# A helical minibinder against Lapidilactobacillus thiamine diphosphokinase

The surface that this binder covers on thiamine diphosphokinase from Lapidilactobacillus has two parts. One is a helical patch, where nonpolar side chains lie beside an arginine and an aspartate. The other is a stretch of loop and strand rich in prolines and aromatic rings. The binder, 63 residues long, lays two helices across both.

Target sequence: MRQRVVNLCLGGPVDRLPIEEMNHRHDEIWLGVDHGNIVLLDHQIVPAIAVGDYDSLSPVDRRRVESTVADIRYAQAEKDFTDSQWAVETAFRDLNATQVNVYGATGGRLDHELVNLFMMTDPHMHAWIRQVRIIDQQNQIDFYEAGSYELPFQPDFSYLAFVNLTTVKNLNLWQLKYPLSDFSAPYPVSWSSNEFIPGQSAHFSFEQGIIAVIYSRDAIEE

Starting binder sequence: GREEALRLLEEYYRKFRRASRKFVRAYMKAGGKMPPEVARLQEEGYAYWNLFLPKLLYYVAHS

In silico complex, binder last:
Amino acid sequence: MRQRVVNLCLGGPVDRLPIEEMNHRHDEIWLGVDHGNIVLLDHQIVPAIAVGDYDSLSPVDRRRVESTVADIRYAQAEKDFTDSQWAVETAFRDLNATQVNVYGATGGRLDHELVNLFMMTDPHMHAWIRQVRIIDQQNQIDFYEAGSYELPFQPDFSYLAFVNLTTVKNLNLWQLKYPLSDFSAPYPVSWSSNEFIPGQSAHFSFEQGIIAVIYSRDAIEE
Amino acid sequence: GREEALRLLEEYYRKFRRASRKFVRAYMKAGGKMPPEVARLQEEGYAYWNLFLPKLLYYVAHS
């Protein structure tokens, strides 16, 4: 099966974006969401599709998006899901993505960030749990359904966290600095600040729930 | 109103996060066991989570 990566740029604050990494993906397919379209255009990336209601854009910025992006889609006010969910669904259904990377989902307004972080718990999104990654300057977030997994060693990240986004049953972590055995909870718990054992893969398993695995690094001190 | 809903969302999320951190510390100190005092912290976190989630869903639906 051929891999088809689609990248989304949401409207989160620019100072949280890994601009260099995004520029290295300039030849990949991009979707912009609201202000994320302007961020992409400012960095010489023309999104294949723009989505949103564009209410937060100035008239000049809105015209720039509308005159530059060939496929413009307008949010309907009465929808039950967010522009972020809509953009992810568009990437999978209309662009045949096999992997979606989401930039600009973190930082800024707390309510937007929370909705984005819990997006994969919506049953509408369940088909794509293993295919969506959220990325910012310090973090990479992958999502997992019940199962048993090996995480290859990641030398570029200092920390590893496990966060159940739903009820979780029988969560086990091993071959990590801080192991955990047979943990269950009816609500989200963050097992943060774990670390790989250098040069070794990490392992985890659970019988029920949706888990976010968060790789993170400290901000670079200057 | 809308300001009140956002304030409650932030308050319950903050309380939920605080309770969750207390639970994790107590759970680790107890060696991964659930004596009554650790179980009580888990129940506190669950209570705040149940207050938080409906407010998030309401805010998203009405924003």
């Amino acid at each position: 099966m051929r891999q088809r990566v689609v990248n989304l740029c949401l409207g989160g604050p620019v100072d949280r974006l890994p601009i260099e990494e995004m520029n290295h993906r300039h030849d990949e397919i991009w979707l912009g969401v609201d202000h994320g379209n302007i961020v992409l255009l400012d960095h010489q990336i023309v999104p294949a599709i723009a989505v949103g209601d564009y209410d937060s854009l100035s008239p000049v910025d809105r015209r720039r998006v509308e005159s530059t992006v060939a496929d413009i889609r307008y949010a309907q006010a009465e929808k039950d899901f967010t522009d972020s969910q809509w953009a992810v669904e568009t990437a999978f259904r209309d662009l045949n993505a096999t992997q979606v990377n989401v930039y600009g989902a973190t930082g800024g307004r707390l309510d937007h960030e929370l909705v984005n972080l819990f997006m994969m718990t919506d049953p509408h999104m369940h088909a794509w749990i293993r295919q969506v990654r959220i990325i910012d300057q310090q973090n990479q977030i992958d999502f997992y359904e019940a199962g048993s997994y090996e995480l290859p060693f990641q030398p570029d990240f200092s920390y590893l966290a496990f966060v159940n986004l739903t009820t979780v049953k029988n969560l086990n972590l091993w071959q990590l600095k801080y192991p955990l055995s047979d943990f269950s909870a009816p609500y989200p718990v963050s097992w943060s600040s774990n670390e790989f054992i250098p040069g070794q893969s990490a392992h985890f398993s659970f019988e029920q729930g949706i888990i976010a695995v968060i790789y993170s690094r400290d901000a670079i001190e200057e | 109103g809308r300001e009140e809903a956002l304030r409650l969302l932030e308050e319950y999320y903050r309380k939920f996060r605080r309770a969750s951190r207390k639970f994790v510390r107590a759970y680790m100190k107890a060696g991964g066991k659930m004596p009554p005092e650790v179980a009580r912290l888990q129940e506190e976190g669950y209570a705040y989570w149940n207050l938080f989630l409906p407010k998030l869903l309401y805010y998203v639906a009405h924003s």

All structures and outcomes here are computed predictions, untested by experiment. Each variant is compared with the parent sequence, meaning the best design up to that point.

## Along the binder's first helix

Consider F16R. Relative to the parent sequence, the predicted affinity is sharply lowered. The binder's F16 rests against target Y187 and P188, whereas the arginine variant cannot be placed reliably on the target. A charged group is probably a poor substitute for a ring against these cyclic side chains.

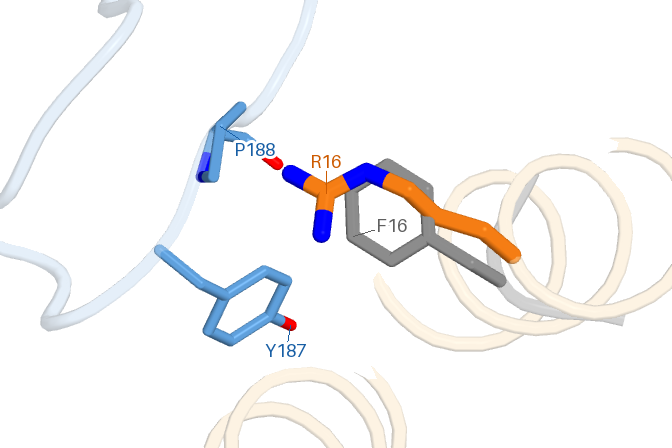
F16R laid onto the parent's pose, with the old side chain in gray, the new one in orange and target Y187 and P188 in blue. The close-ups each come from a single predicted structure, whose polar contacts are dashed; some don't hold up in repeat predictions, and the text doesn't count them.

The L9M variant's modelled affinity seems about the same as the parent's. The binder's L9 only grazes target D111, and the longer methionine settles against it. The closer contact brings no clear benefit, and the parent stays as it is.

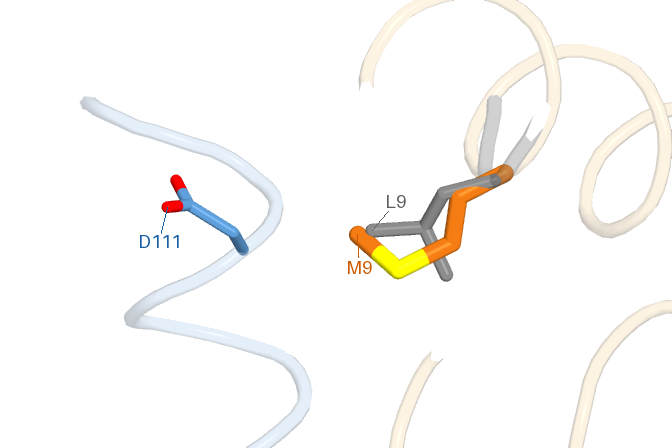
L9M beside target D111.

With Y27M and L41F, the modelled complex seems far more loosely bound. In the parent, binder Y27 lies against target F183 and W191, while L41, on the second helix, just brushes target Y187. The variant has no dependable binding pose. Losing the ring at 27 may contribute, but the two mutations cannot be judged separately.

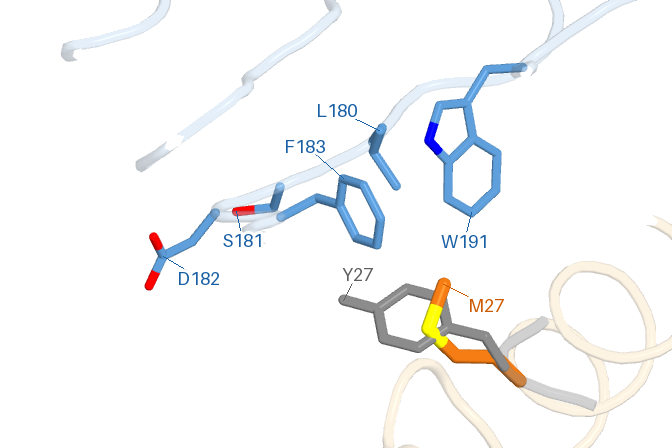
Y27M laid onto the parent's pose, near target L180, F183 and W191.

Following Y27K, the complex is predicted to be much less stable. Again the binder finds no convincing placement. Lysine presumably cannot replace the broad nonpolar face that tyrosine offers to target F183 and W191, and its charge would be costly to shield from water.

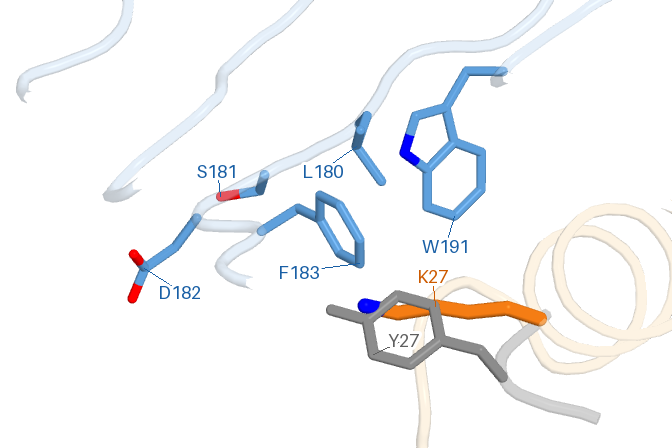
Y27K near target L180, F183 and W191.

## The proline-rich loop and the helical patch

Consider F16Y together with L56F. Relative to the parent sequence, the predicted affinity is greatly raised. Binder Y16 keeps the ring contacts with target Y187 and P188 and adds a hydrogen bond to the P188 backbone. On the second helix, F56 sits against target L114 and V115, which leucine scarcely reaches. Binder Y27 also picks up target L180. The hydrogen bond, the fuller nonpolar contact or both may be responsible, and both mutations are carried forward.

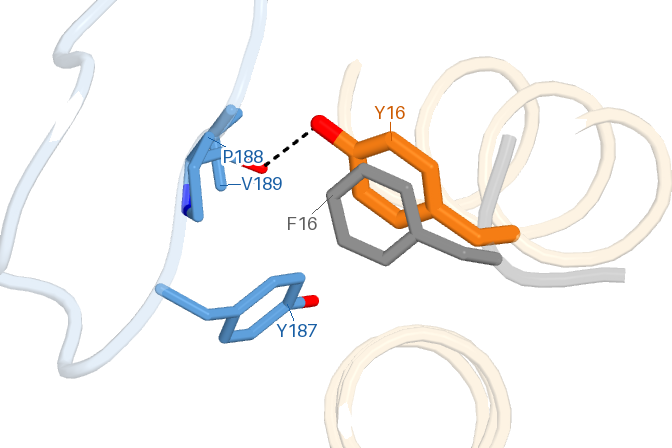
F16Y beside target Y187, P188 and V189.

The variant with Q42M and F52Y seemingly has a far lower computed affinity than this new parent. Binder M42 retains glutamine's contact and backbone hydrogen bond with target Y187, and also reaches F183 and A185. Binder Y52 meets target L114 as phenylalanine does, while Y27 loses target L180. These contacts do not account for so large a drop, though a hydroxyl at 52 could be unwelcome in nonpolar surroundings.

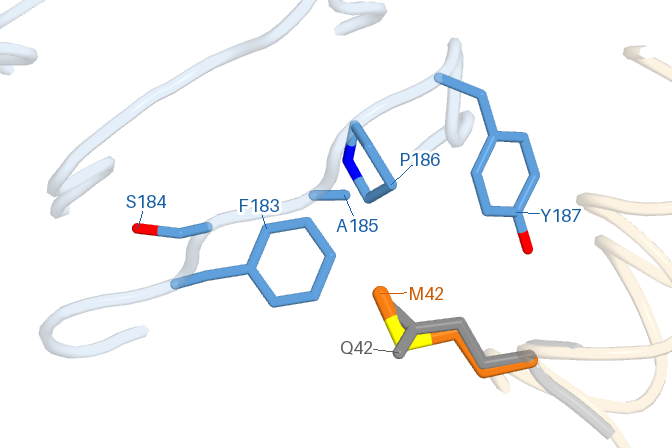
Q42M beside the target stretch from F183 to Y187.

With V24M, the predicted complex seems more loosely bound. Binder V24, on the first helix, touches target W191, and methionine extends to S190 as well. However, binder F23 loses target V189 and binder Y27 loses target L180, suggesting that the longer side chain unsettles its neighbours.

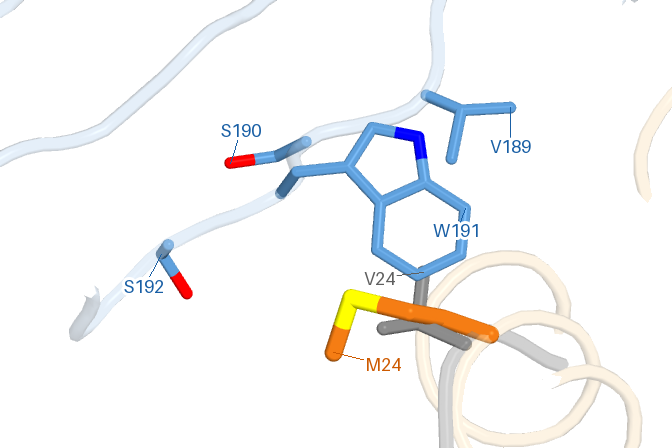
V24M beside target V189, S190, W191 and S192.

Following Y13I, the complex is expected to be far less stable. Binder Y13 covers L110 and L114 on the target's helical patch, and the isoleucine variant yields no trustworthy pose. A shorter, branched side chain probably cannot span these leucines as a flat ring does.

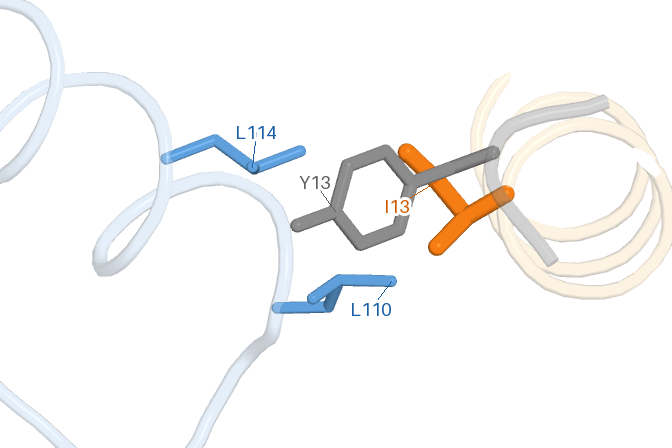
Y13I beside target L110 and L114.

Consider Y13F paired with Q42R. The computed affinity is lowered relative to the parent sequence. Binder F13 still covers target L110 and L114. Binder R42 keeps the backbone hydrogen bond to target Y187 but no longer nestles against that residue, and Y27 loses target L180. Poorer packing at 42 is a plausible cause, although the missing hydroxyl at 13 may matter too.

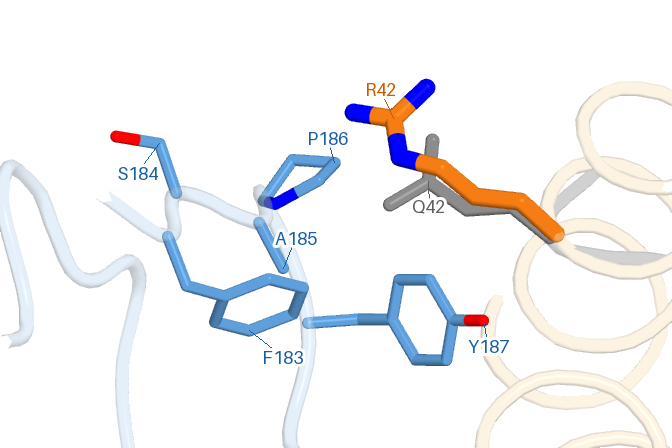
Q42R near target F183, A185, P186 and Y187.

Made on the parent carrying Y16 and F56, the L9M variant appears to have a higher predicted affinity. Here binder L9 has no lasting contact with the target, while methionine reaches target D111, which may outweigh Y27 slipping off target L180. The same mutation is neutral in the starting design, so its value seems to depend on the rest of the interface. L9M joins the parent sequence.

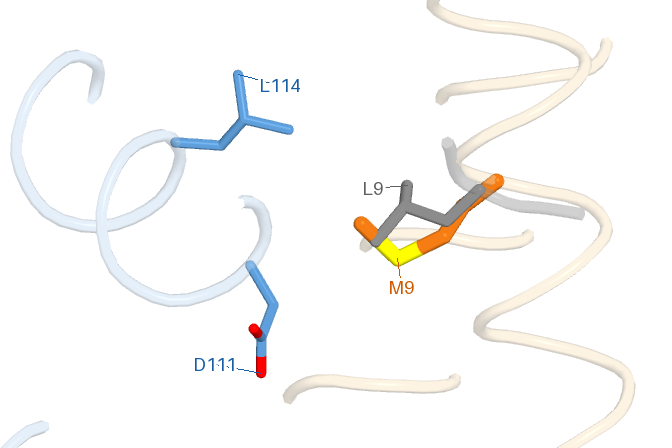
L9M near target D111 and L114.

## The aromatic surface around target F183 and W191

With Y27V, the modelled complex seems about as tightly bound. Valine keeps target W191 but gives up F183, and the surrounding contacts rearrange. Binder F23 gains W191, M28 moves from W191 to target Y178, and G32 forms a backbone-to-backbone hydrogen bond with target S181. Meanwhile, binder Q42 stops packing against target Y187, and Y59 loses its hydrogen bond to target D111. Gains and losses may cancel, and the parent keeps Y27.

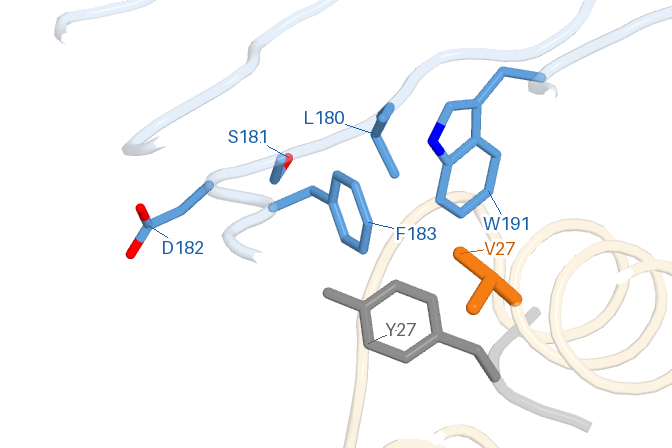
Y27V near target S181, F183 and W191.

Following Y27Q, the computed complex is much less stable. Like valine, glutamine touches target W191 without F183, and binder M28 gains target Y178. Since valine is tolerated, the likely trouble is a polar amide against an aromatic surface, without most of the compensating contacts seen with valine.

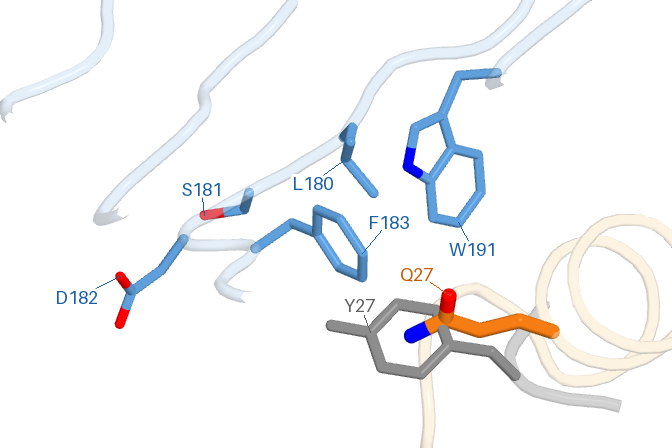
Y27Q near target L180, F183 and W191.

Consider E10D combined with Y27K. Against the parent sequence, the predicted affinity is greatly lowered. The shorter binder D10 nearly loses the contact that glutamate makes with target L110, and K27 holds target W191 but not F183. Binder M28 shifts from W191 to target Y178, F56 gains target D111, and Y59 loses its hydrogen bond to D111. Y27K alone is very damaging in the starting design, so it may suffice here, while the effect of E10D remains unknown.

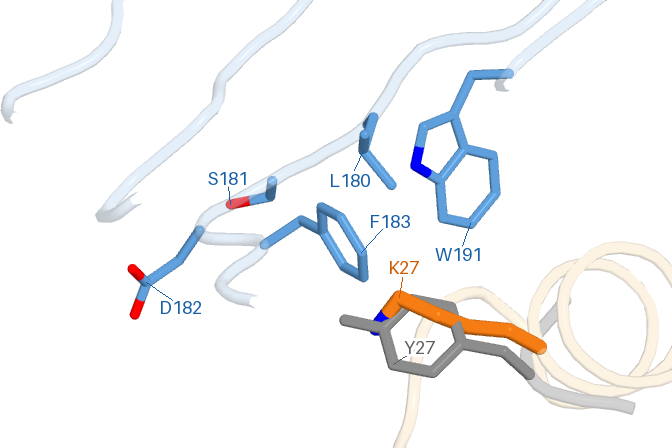
Y27K, in the variant that also carries E10D, near target F183 and W191.

The Q42F variant's predicted affinity seems higher than the parent's. Glutamine at this second-helix position engages only target Y187. Phenylalanine lies across F183, A185, P186 and Y187 and preserves the backbone hydrogen bond, while binder F23 gains target W191. Methionine also broadens the contact here, yet its variant with F52Y fares badly, so the rigid ring may fit better, or F52Y may mask a benefit. Q42F is carried forward.

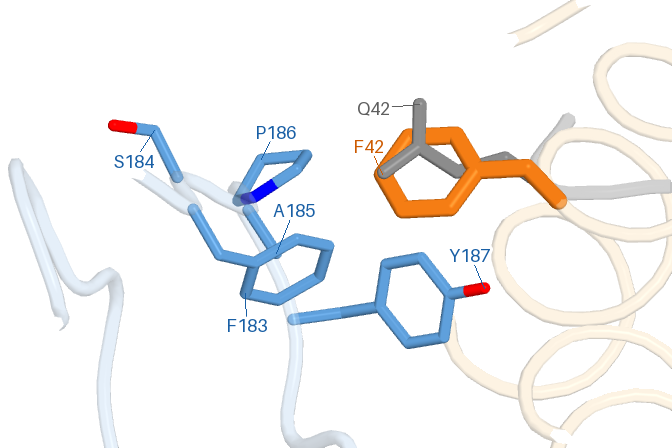
Q42F beside target F183, A185, P186 and Y187.

## Around target L110, L114 and P186

With E10M, the complex seems just as tightly bound in the prediction. Glutamate and methionine both lean on target L110, probably through their methylene groups, and removing the charge brings no evident gain. The parent keeps E10.

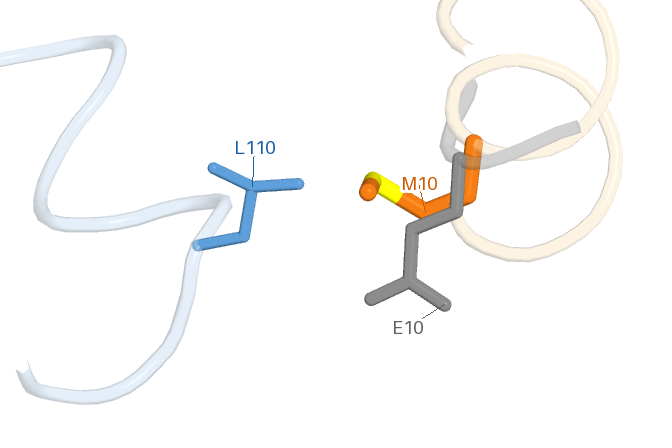
E10M beside target L110.

Following F52V, the complex is predicted to be less stable. Binder F52 presses on target L114, whereas valine makes no consistent contact with the target and is presumably too short. Binder M9 now reaches L114, apparently without making up the loss.

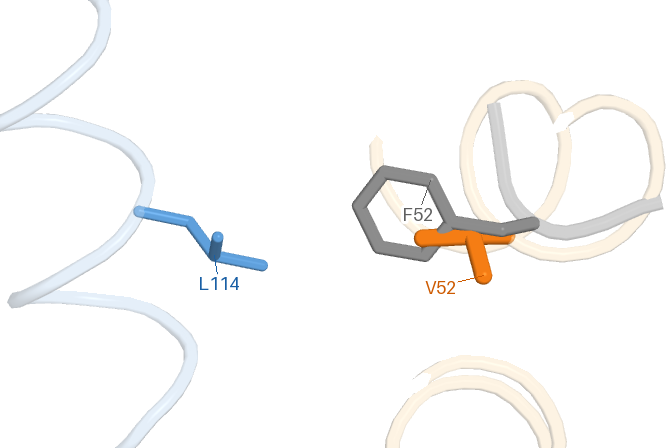
F52V beside target L114.

Consider Y46M with Y59N, both on the second helix. The expected affinity is neither clearly raised nor lowered. Binder M46 preserves tyrosine's contacts with target P186 and Y187. Binder N59 gives up the hydrogen bonds to target R109 and D111 and the packing against D111, while M9 gains target L110. Those hydrogen bonds may contribute little, or the other changes may offset their loss. Neither mutation is kept.

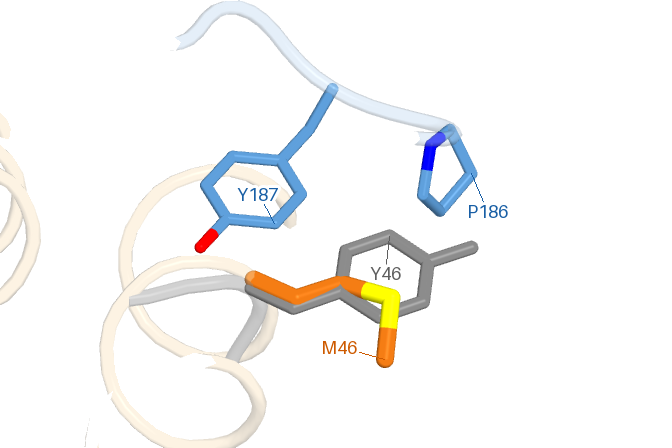
Y46M beside target P186 and Y187.

## The whole interface

The best design overall carries L9M, F16Y, Q42F and L56F. It is predicted to bind far better than the starting design, and its interface is modelled with confidence.

Final binder sequence: GREEALRLMEEYYRKYRRASRKFVRAYMKAGGKMPPEVARLFEEGYAYWNLFLPKFLYYVAHS

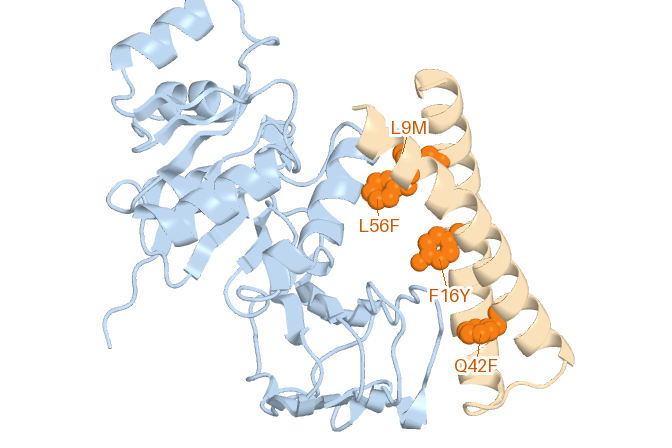
The final complex, with the target in pale blue, the binder in pale orange and the side chains changed by L9M, F16Y, Q42F and L56F as orange spheres.

The predictions favor a largely aromatic binder face. Against the target's loop around Y187 and P188, they prefer phenylalanine at binder position 42 and a ring at 16, where tyrosine can also hydrogen bond to the backbone. Binder F23 and W49 add aromatic contacts, though neither is varied. Against target L110, L114 and V115, the favored set is rings at binder positions 13, 52 and 56, with methionine at 9 reaching target D111. The support for Y16 and F56 applies to them as a pair.

Near target W191, the predictions favor valine over methionine at binder position 24, and tyrosine or valine at 27. There is some latitude at 10, and at 46 and 59 when changed together. The choices to avoid are arginine at 16, lysine or glutamine at 27, and smaller branched side chains in place of the rings at 13 and 52.